Mutational analysis of a nanobody designed against CB1 cannabinoid receptor-interacting protein 1

The target is CB1 cannabinoid receptor-interacting protein 1 from Clupeocephala.

Target sequence: MDGVPPIVDIAISLRIQPNDGPVFFKVDGTRFGQNRTIKLLTGSKYKIEVVLKPGTVEAINMNIGGIVFPLEEQSRDEESVVYHGKYDTEGVPHTKSGDRQPVQVAMEFIKAGTFETVWQAKYYNYYKREHCQFGNKFSTIDYECKPNETRTLMWINKESFN

Starting nanobody, numbered sequentially along the chain: QVQLQESGGGLVQPGGSLRLSCAASGFSVSDYAMNWVRQAPGEGREWVSSISAIGGRTYYADSVKGRFTIARDNVKNTLYLLMDSLKSDDTAVYYCARSFRPSRDSFELYDSWGQGTQVTVSS

A model of the two together, with the target as the first chain:
């Protein structure tokens, strides 16, 4: 036994700083590939909170769209561990009107392998920030994951927005 | 519009080799996880191989490990499955599929599929 659980639950939240504001998604159906498009603001700082279950897993860092940042442990018990990160969208170009873009997301674990997914997103510039707030508010994106036998990758069984 | 089109299937003797191709349009194969899935006559779908978006990491079912190689060509926007040492148990329709997440147990997470190409291994 290598201490890696058969299931790792991952909950990811984003809050726009400094006011800890909510993030929204738009329901696009099948027009762009994914049903939901995450709406983000360029030139902004997001607090990323990651809650992992069980609390025996250990994460190192997160990569959103090529921007890598460390995950800093906030609390841990046997049922869960909480990490925080800072995602800075300074220098990220806004998404062209009418477009959506794939955003690669990864999280590296000490023993459990790598969590990987692709978010469908739209980045708004400051002048369109009001449009960034149209849509459905969400608290977390939840994943049910299973580390593979070689502990190099997590297979994802379920994704939901809550 | 997202489309996937497989080719390269055919009839081959045991121990032979084939290369399957999956031409993609409407998206870049480097931006997504790409997968091969097969379905033998009268059976359910079986995951064969995946290549991740980030890092290009490759994964294989135990039944094909060491014999099959998944690859992609980002310039030609094409996914490949190189099949060596083919066995009669490899006879199936082979599908390429795109996913946003690496998944082998939940084909509902695959959002685009090709039409499939037949591979027949017969002595």
């Amino acid at each position: 036994m290598d201490g890696v659980p058969p299931i790792v639950d991952i909950a990811i939240s984003l809050r726009i700083q400094p006011n800890d504001g909510p993030v929204f998604f738009k329901v696009d159906g099948t027009r762009f590939g994914q049903n939901r498009t995450i709406k983000l603001l360029t030139g902004s700082k997001y607090k990323i909170e990651v809650v992992l279950k069980p609390g025996t897993v250990e994460a190192i860092n997160m990569n959103i769209g090529g921007i890598v940042f460390p995950l800093e442990e906030q609390s841990r018990d046997e049922e869960s561990v909480v990490y925080h990160g800072k995602y800075d969208t300074e220098g990220v170009p806004h998404t062209k009107s009418g477009d959506r873009q794939p955003v690669q997301v990864a999280m590296e674990f000490i023993k459990a392998g790598t969590f990987e997914t692709v978010w469908q997103a739209k980045y708004y510039n400051y002048y369109k920030r009001e449009h960034c707030q149209f849509g459905n508010k969400f608290s977390t994106i939840d994943y049910e994951c299973k580390p593979n036998e070689t502990r190099t990758l997590m297979w994802i069984n379920k994704e939901s927005f809550n | 519009q997202v489309q996937l089109q497989e080719s390269g299937g055919g009839l081959v003797q045991p121990g032979g080799s084939l290369r399957l191709s999956c031409a993609a349009s409407g998206f870049s194969v480097s931006d997504y996880a790409m997968n091969w899935v097969r379905q033998a006559p009268g059976e359910g779908r079986e995951w064969v191989s995946s290549i991740s978006a980030i890092g290009g990491r490759t994964y294989y079912a135990d039944s094909v490990k060491g014999r099959f190689t998944i690859a992609r060509d980002n310039v030609k926007n094409t996914l490949y499955l190189l099949m060596d040492s083919l066995k009669s148990d490899d006879t199936a329709v082979y599908y390429c599929a795109r996913s946003f997440r690496p998944s082998r147990d939940s084909f509902e997470l695959y959002d685009s599929w090709g039409q499939g190409t037949q591979v027949t291994v017969s002595s």

All structures and effects on binding described here are computed rather than measured.

1. D31→L, in CDR1, brings essentially no change in predicted binding. The binder's aspartate rests against target P102, and leucine does the same. A hydrophobic side chain might seem a better match for a proline ring, but it finds no additional partner, which suggests that this contact depends little on charge. The starting design remains the parent sequence.

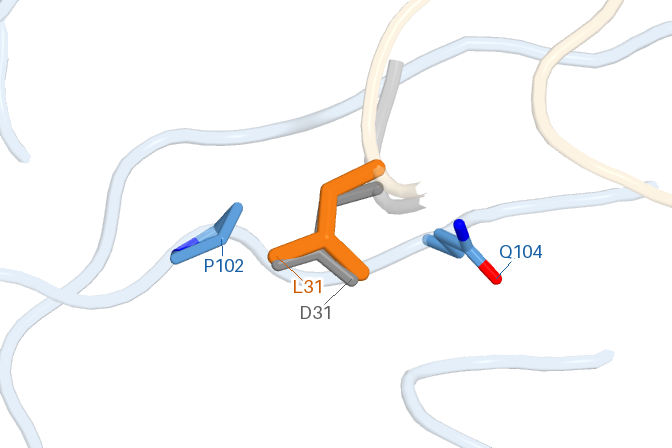
D31→L beside target P102 and Q104, with the old side chain in gray, the new one in orange and target residues in blue. Throughout, dashed lines are the polar contacts of just the one model drawn; some don't hold up in repeat predictions, and the text doesn't count them.

2. Compared with the parent sequence, the binder carrying D105→L shows a large loss of predicted affinity. This CDR3 aspartate only grazes target K146 and N157, yet with leucine the binder can no longer be placed reliably on the target. A negative charge near the lysine may matter more than such light contact implies. The mutation is discarded.

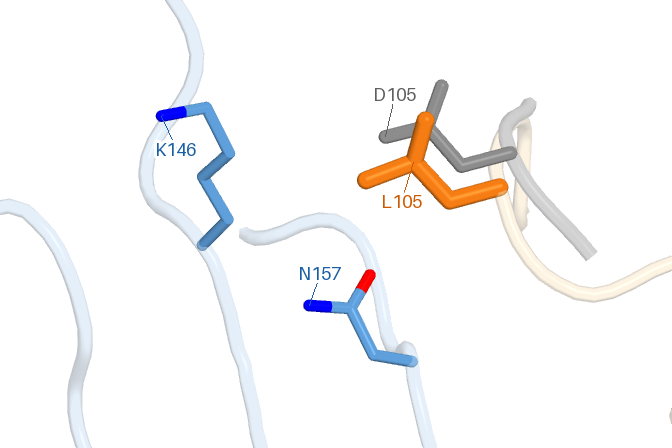
D105→L, shown with target K146 and N157.

3. For this binder, D105→Y is predicted to hinder binding severely. Tyrosine, unlike leucine, has a hydroxyl that could form hydrogen bonds near target K146 and N157, but again no dependable complex emerges. Both replacements are neutral and larger than aspartate, so lost charge and added bulk are each plausible causes. The binder keeps D105.

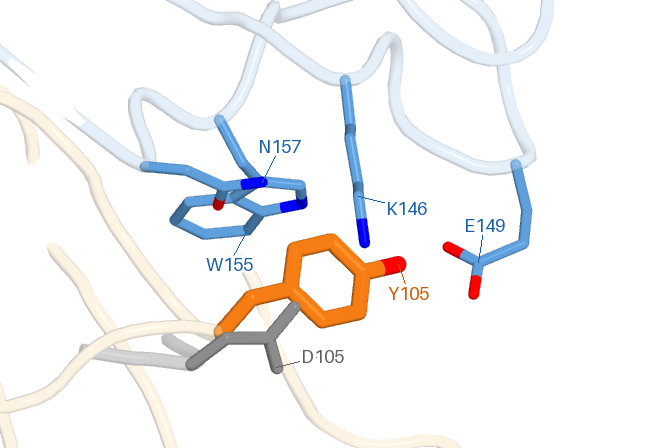
D105→Y among target K146, E149, W155 and N157.

4. Should the binder carry S106→N, its affinity for the target is expected to rise. Serine at this CDR3 position scarcely reaches target N157, whereas asparagine forms a hydrogen bond to that residue's backbone. The longer amide side chain probably spans a gap that the hydroxyl cannot. The gain comes even though binder R57 loses its salt bridge with target E116, and this variant becomes the parent sequence.

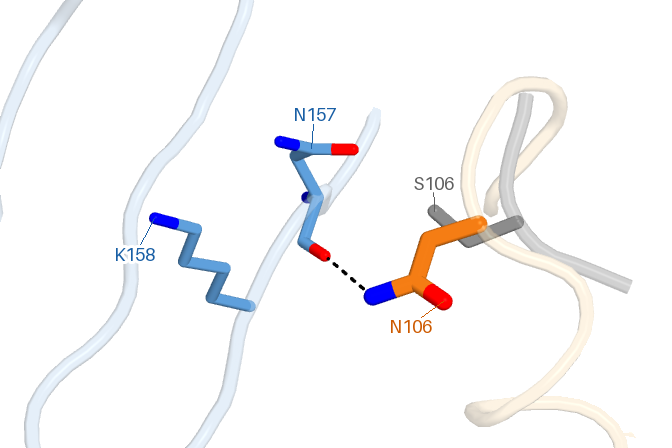
S106→N next to target N157 and K158.

5. S52→H probably leaves the binder holding the target less tightly, according to the prediction. The CDR2 serine makes only marginal contact with target E116, while histidine hydrogen-bonds to E116 and lies against target L153. These added contacts do not explain the decline, although the ring may be awkward to accommodate in place of so small a residue. Serine is retained.

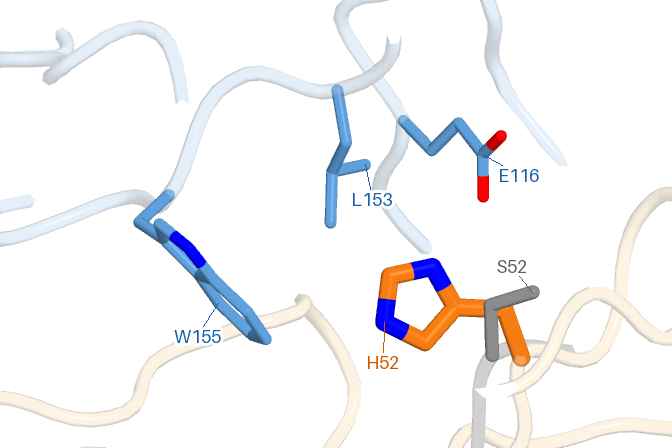
S52→H with target E116, L153 and W155.

6. Taken on its own, R104→V appears to disfavor binding in the modelled complex. Both side chains at this CDR3 position meet target W155, but a short, branched valine may cover the indole less well than a long, flexible arginine. Elsewhere, binder S30 gains a backbone hydrogen bond to target Q104 and binder I54 reaches target A106, while binder I54 and P102 both lose their packing against target E116. The parent sequence is unchanged.

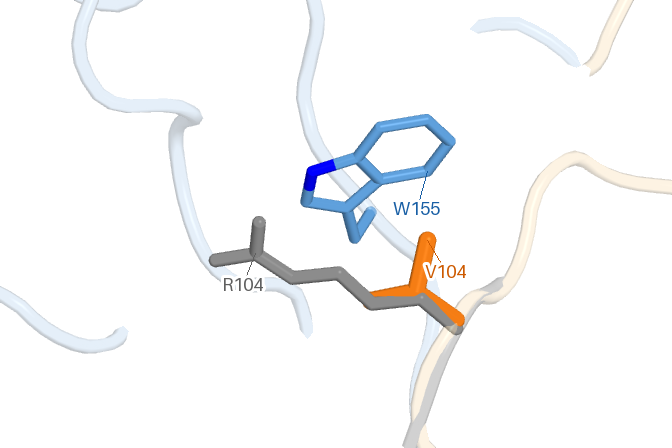
R104→V beside target W155.

7. F100→R gives a much worse predicted binder. In the parent sequence, this CDR3 phenylalanine lies against target G33, Q34 and V118, and its backbone hydrogen-bonds to target T117 and to the backbone of V118. With arginine, no reliable binding arrangement is found. Aromatic packing is removed, and the new positive charge may be poorly satisfied beside binder R101, which already pairs with target E159. The variant is set aside.

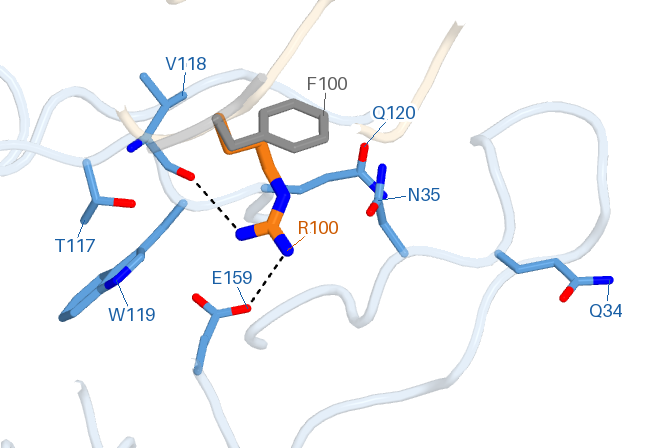
F100→R amid target Q34, N35, T117, V118 and E159.

8. Relative to the parent sequence, the binder carrying both I54→R and R104→L shows a steep fall in computed affinity. Binder I54, in CDR2, normally sits against target Q104 and E116, and binder R104 against target W155. The double mutant has no trustworthy placement, so there is no evidence that the new arginine reaches the glutamate. The loss cannot be assigned to either mutation alone, and neither is kept.

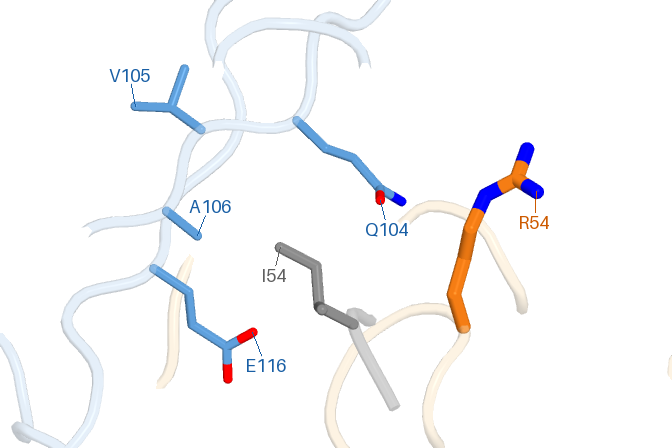
I54→R, with the variant laid onto the parent's pose, near target Q104, V105, A106 and E116.

9. In this binder, D105→S is predicted to hinder binding. In the present parent sequence, the aspartate forms a salt bridge with target K146, and replacing it with serine leaves the binder's position uncertain. Because serine is small and polar, excess bulk cannot account for every loss at this site. The missing negative charge is the likelier common cause, and aspartate stays.

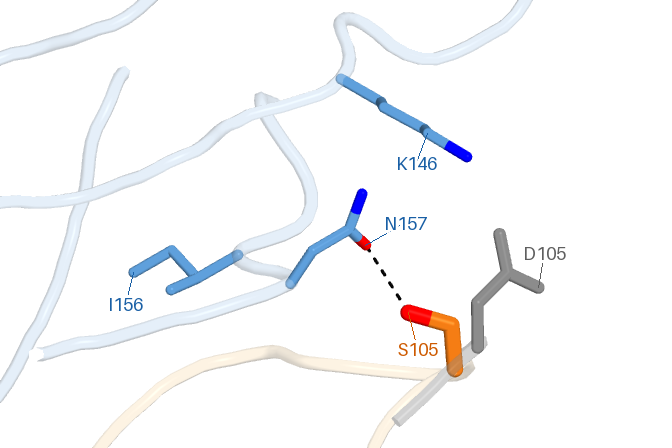
D105→S with target K146, I156 and N157.

10. If the binder carries S103→M, its affinity is expected to fall sharply. The CDR3 serine hydrogen-bonds to the backbone of target I156, which lies in a strand. Methionine has no hydroxyl to make that bond and needs considerably more room, either of which could explain why the variant yields no convincing complex. It is not carried forward.

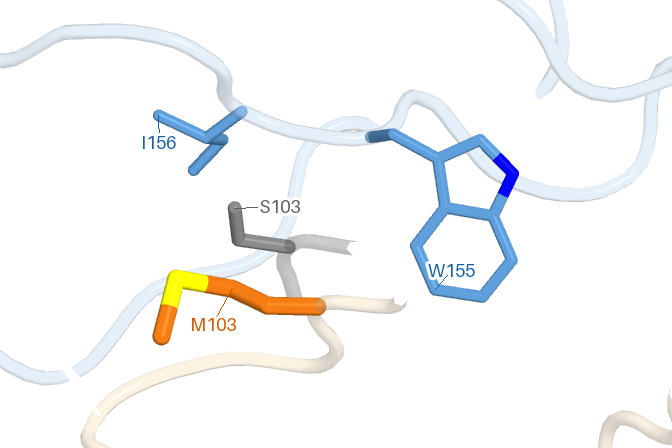
S103→M alongside target W155 and I156.

11. R104→P is predicted to leave the binder attached far less tightly. Arginine rests on target W155, whereas the proline variant adopts no well-defined position on the target. Like valine, proline lacks arginine's reach. It also restricts the backbone and removes an amide hydrogen, so it may distort the adjoining stretch of CDR3 that bonds to target I156. Arginine is retained.

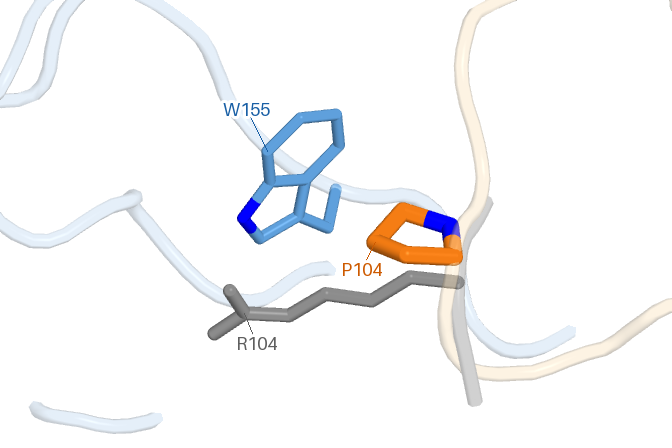
R104→P next to target W155.

12. By itself, R57→K appears to be binding-neutral in the prediction. In the parent sequence, this CDR2 arginine merely brushes target T152, and lysine makes similarly faint contact with target T114. The exchange preserves a long, positively charged side chain and gives up no substantial interaction, which fits the lack of effect. The parent sequence keeps R57.

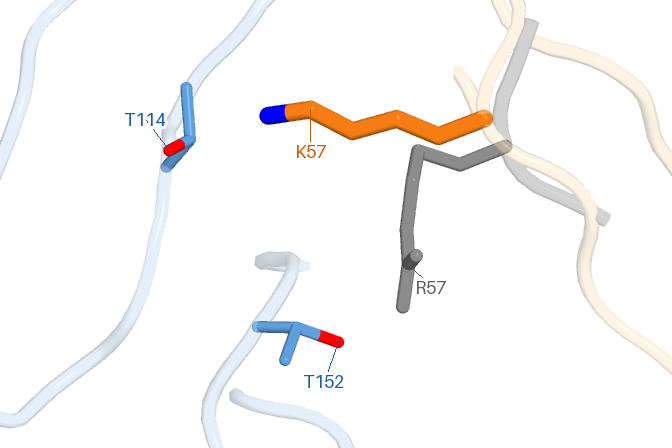
R57→K with target T114 and T152.

13. D105→W makes for a far weaker binder by computation. Tryptophan cannot reproduce the salt bridge to target K146, and no credible bound structure results. Aliphatic, aromatic and small polar replacements have all fared worse than aspartate, strengthening the inference that this part of the target favors a carboxylate. The mutation is rejected.

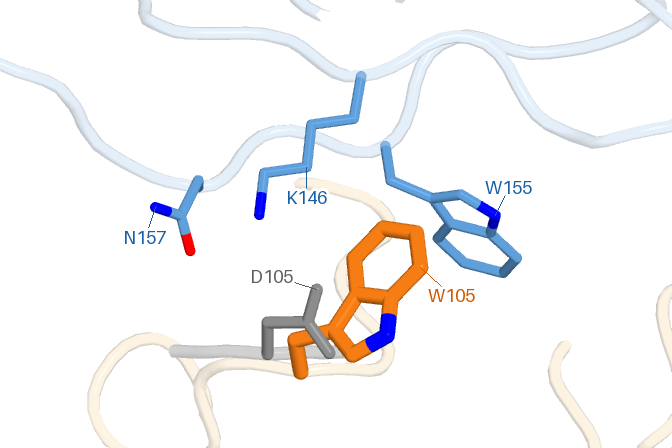
D105→W near target K146, W155 and N157.

14. Against the parent sequence, the binder carrying L109→R shows a large drop in predicted affinity. This CDR3 leucine lies over target I156 and N157, while the arginine variant cannot be positioned with any certainty. The likely penalty is that of placing a charged group, which prefers water, where a nonpolar side chain covers the strand. Leucine remains.

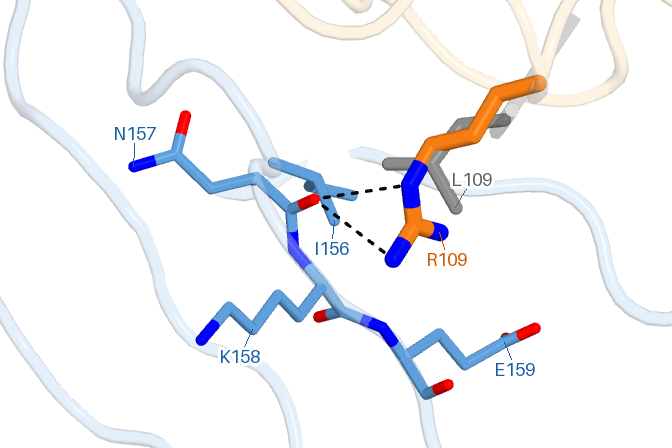
L109→R beside target I156, N157, K158 and E159.

15. For this binder, R101→V is predicted to help binding greatly. The CDR3 arginine hydrogen-bonds to target Q34, contacts target I156 and forms a salt bridge with target E159. Valine gives up the polar interactions and nestles against target T117 and I156. Binder Y32 also gains contact with target V118, although binder F100 loses its hydrogen bond to target T117 and binder P102 its packing against target E116. A compact hydrophobic residue seems to suit these strands better than a flexible, charged one, even one with a salt bridge. This variant becomes the parent sequence.

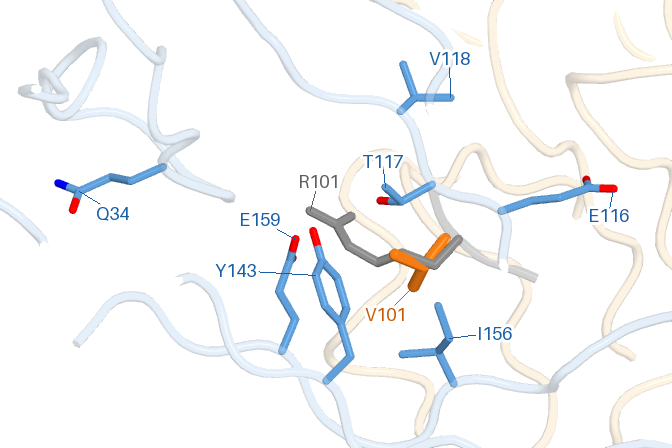
R101→V among target Q34, T117, V118, I156 and E159.

16. Should the binder carry S52→T and F100→R together, its predicted affinity rises. Threonine fits against target E116 and L153, where serine hardly touched E116, and it adds much less bulk than histidine. Arginine loses the contact that phenylalanine makes with target N35 in this parent, but keeps the packing and backbone pairing with target V118. It adds a hydrogen bond to the V118 backbone and a salt bridge with target E159. In CDR2, the backbones of A53 and I54 gain hydrogen bonds to target E116, and R57 gains one to the backbone of target T152. The contrast with variant 7 may arise because R101→V has freed E159 and removed a neighboring positive charge. Neither mutation is tested alone in this background, so their contributions cannot be separated. Both enter the parent sequence.

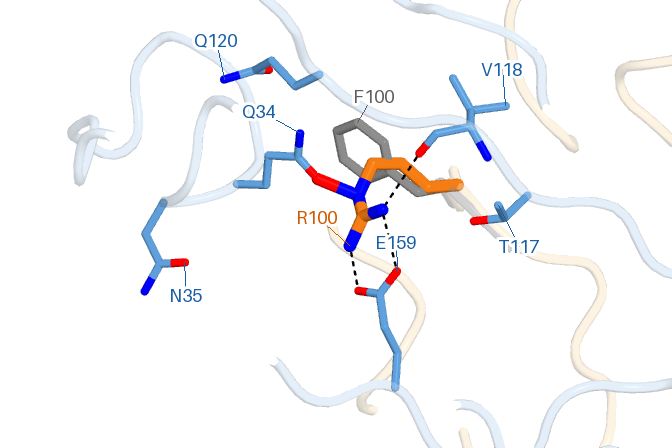
F100→R with target Q34, N35, T117, V118, Q120 and E159.

17. P102→F is expected to leave the binder gripping the target much less tightly. The CDR3 proline touches target E116, L153 and W155. Phenylalanine preserves the backbone pairing with target I156, but of those three contacts keeps only W155. Binder Y32 loses its packing with target V118, and binder T52 and A53 lose their interactions with target E116. New contacts from binder D31 to target Q104 and from binder V101 to target E159 do not compensate. The larger ring probably shifts how the binder sits, and proline is kept.

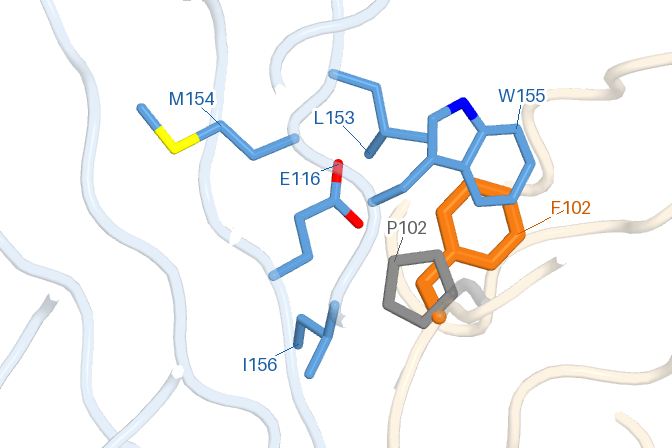
Binder P102→F amid target E116, L153, M154, W155 and I156.

18. Considered alone, S103→I appears to weaken predicted binding. Isoleucine forfeits the serine's hydrogen bond to the backbone of target I156 and only skims target W155 and I156. Binder L109 also trades its contacts with target I156 and N157 for one with K158. As with methionine, the result suggests that hydrophobic bulk cannot substitute for a small hydrogen-bonding side chain here. Serine is retained.

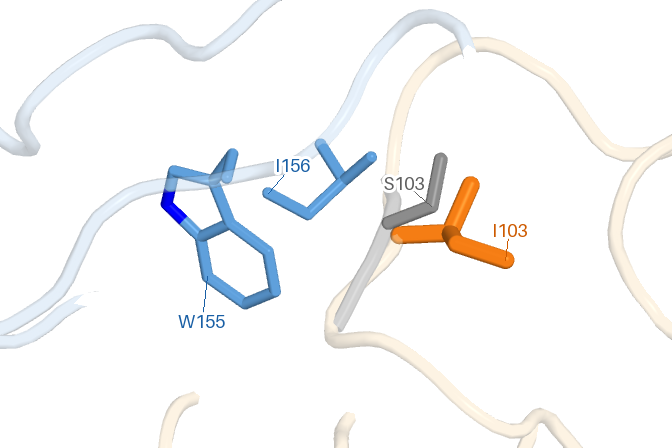
S103→I beside target W155 and I156.

The best design overall is variant 16, which carries S52→T, F100→R, R101→V and S106→N. It is predicted to bind far better than the starting nanobody, and its interface is modelled with confidence.

Final sequence: QVQLQESGGGLVQPGGSLRLSCAASGFSVSDYAMNWVRQAPGEGREWVSSITAIGGRTYYADSVKGRFTIARDNVKNTLYLLMDSLKSDDTAVYYCARSRVPSRDNFELYDSWGQGTQVTVSS

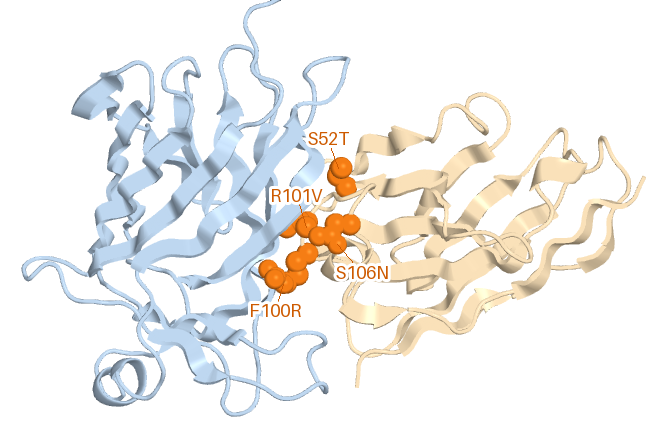
The whole final complex, with the target in pale blue, the binder in pale orange and the side chains that differ from the start as orange spheres.

The predictions favor a binder whose CDR3 pairs with the target's strands, joining the backbones of binder positions 100 and 102 to those of target V118 and I156. Compact nonpolar side chains support this arrangement: binder V101 against target T117 and I156, binder P102 against target E116, L153 and W155, and binder L109 against target I156 and N157. Polar residues are favored where they have a specific partner, with serine at 103 and asparagine at 106 bonding to the target backbone, and aspartate at 105 lying near target K146. Arginine is the best residue tried at binder position 104, over target W155. At position 100, arginine pairs with target E159, but is favored only in the variant that also carries V101 and T52.

Outside CDR3, the preferred design surrounds target E116 with binder T52, R57 and the CDR2 backbone, while binder W47, S50 and Y59 pack around target W155. Binder positions 31 and 57 each tolerate the one substitution tried. The predictions argue against removing the charge at 105, placing larger hydrophobic residues at 102 or 103, shortening 104 to valine or proline, introducing histidine at 52, or having arginine at 101 or 109. They appear to reward side chains matched in size and polarity to their surroundings more consistently than the mere addition of contacts.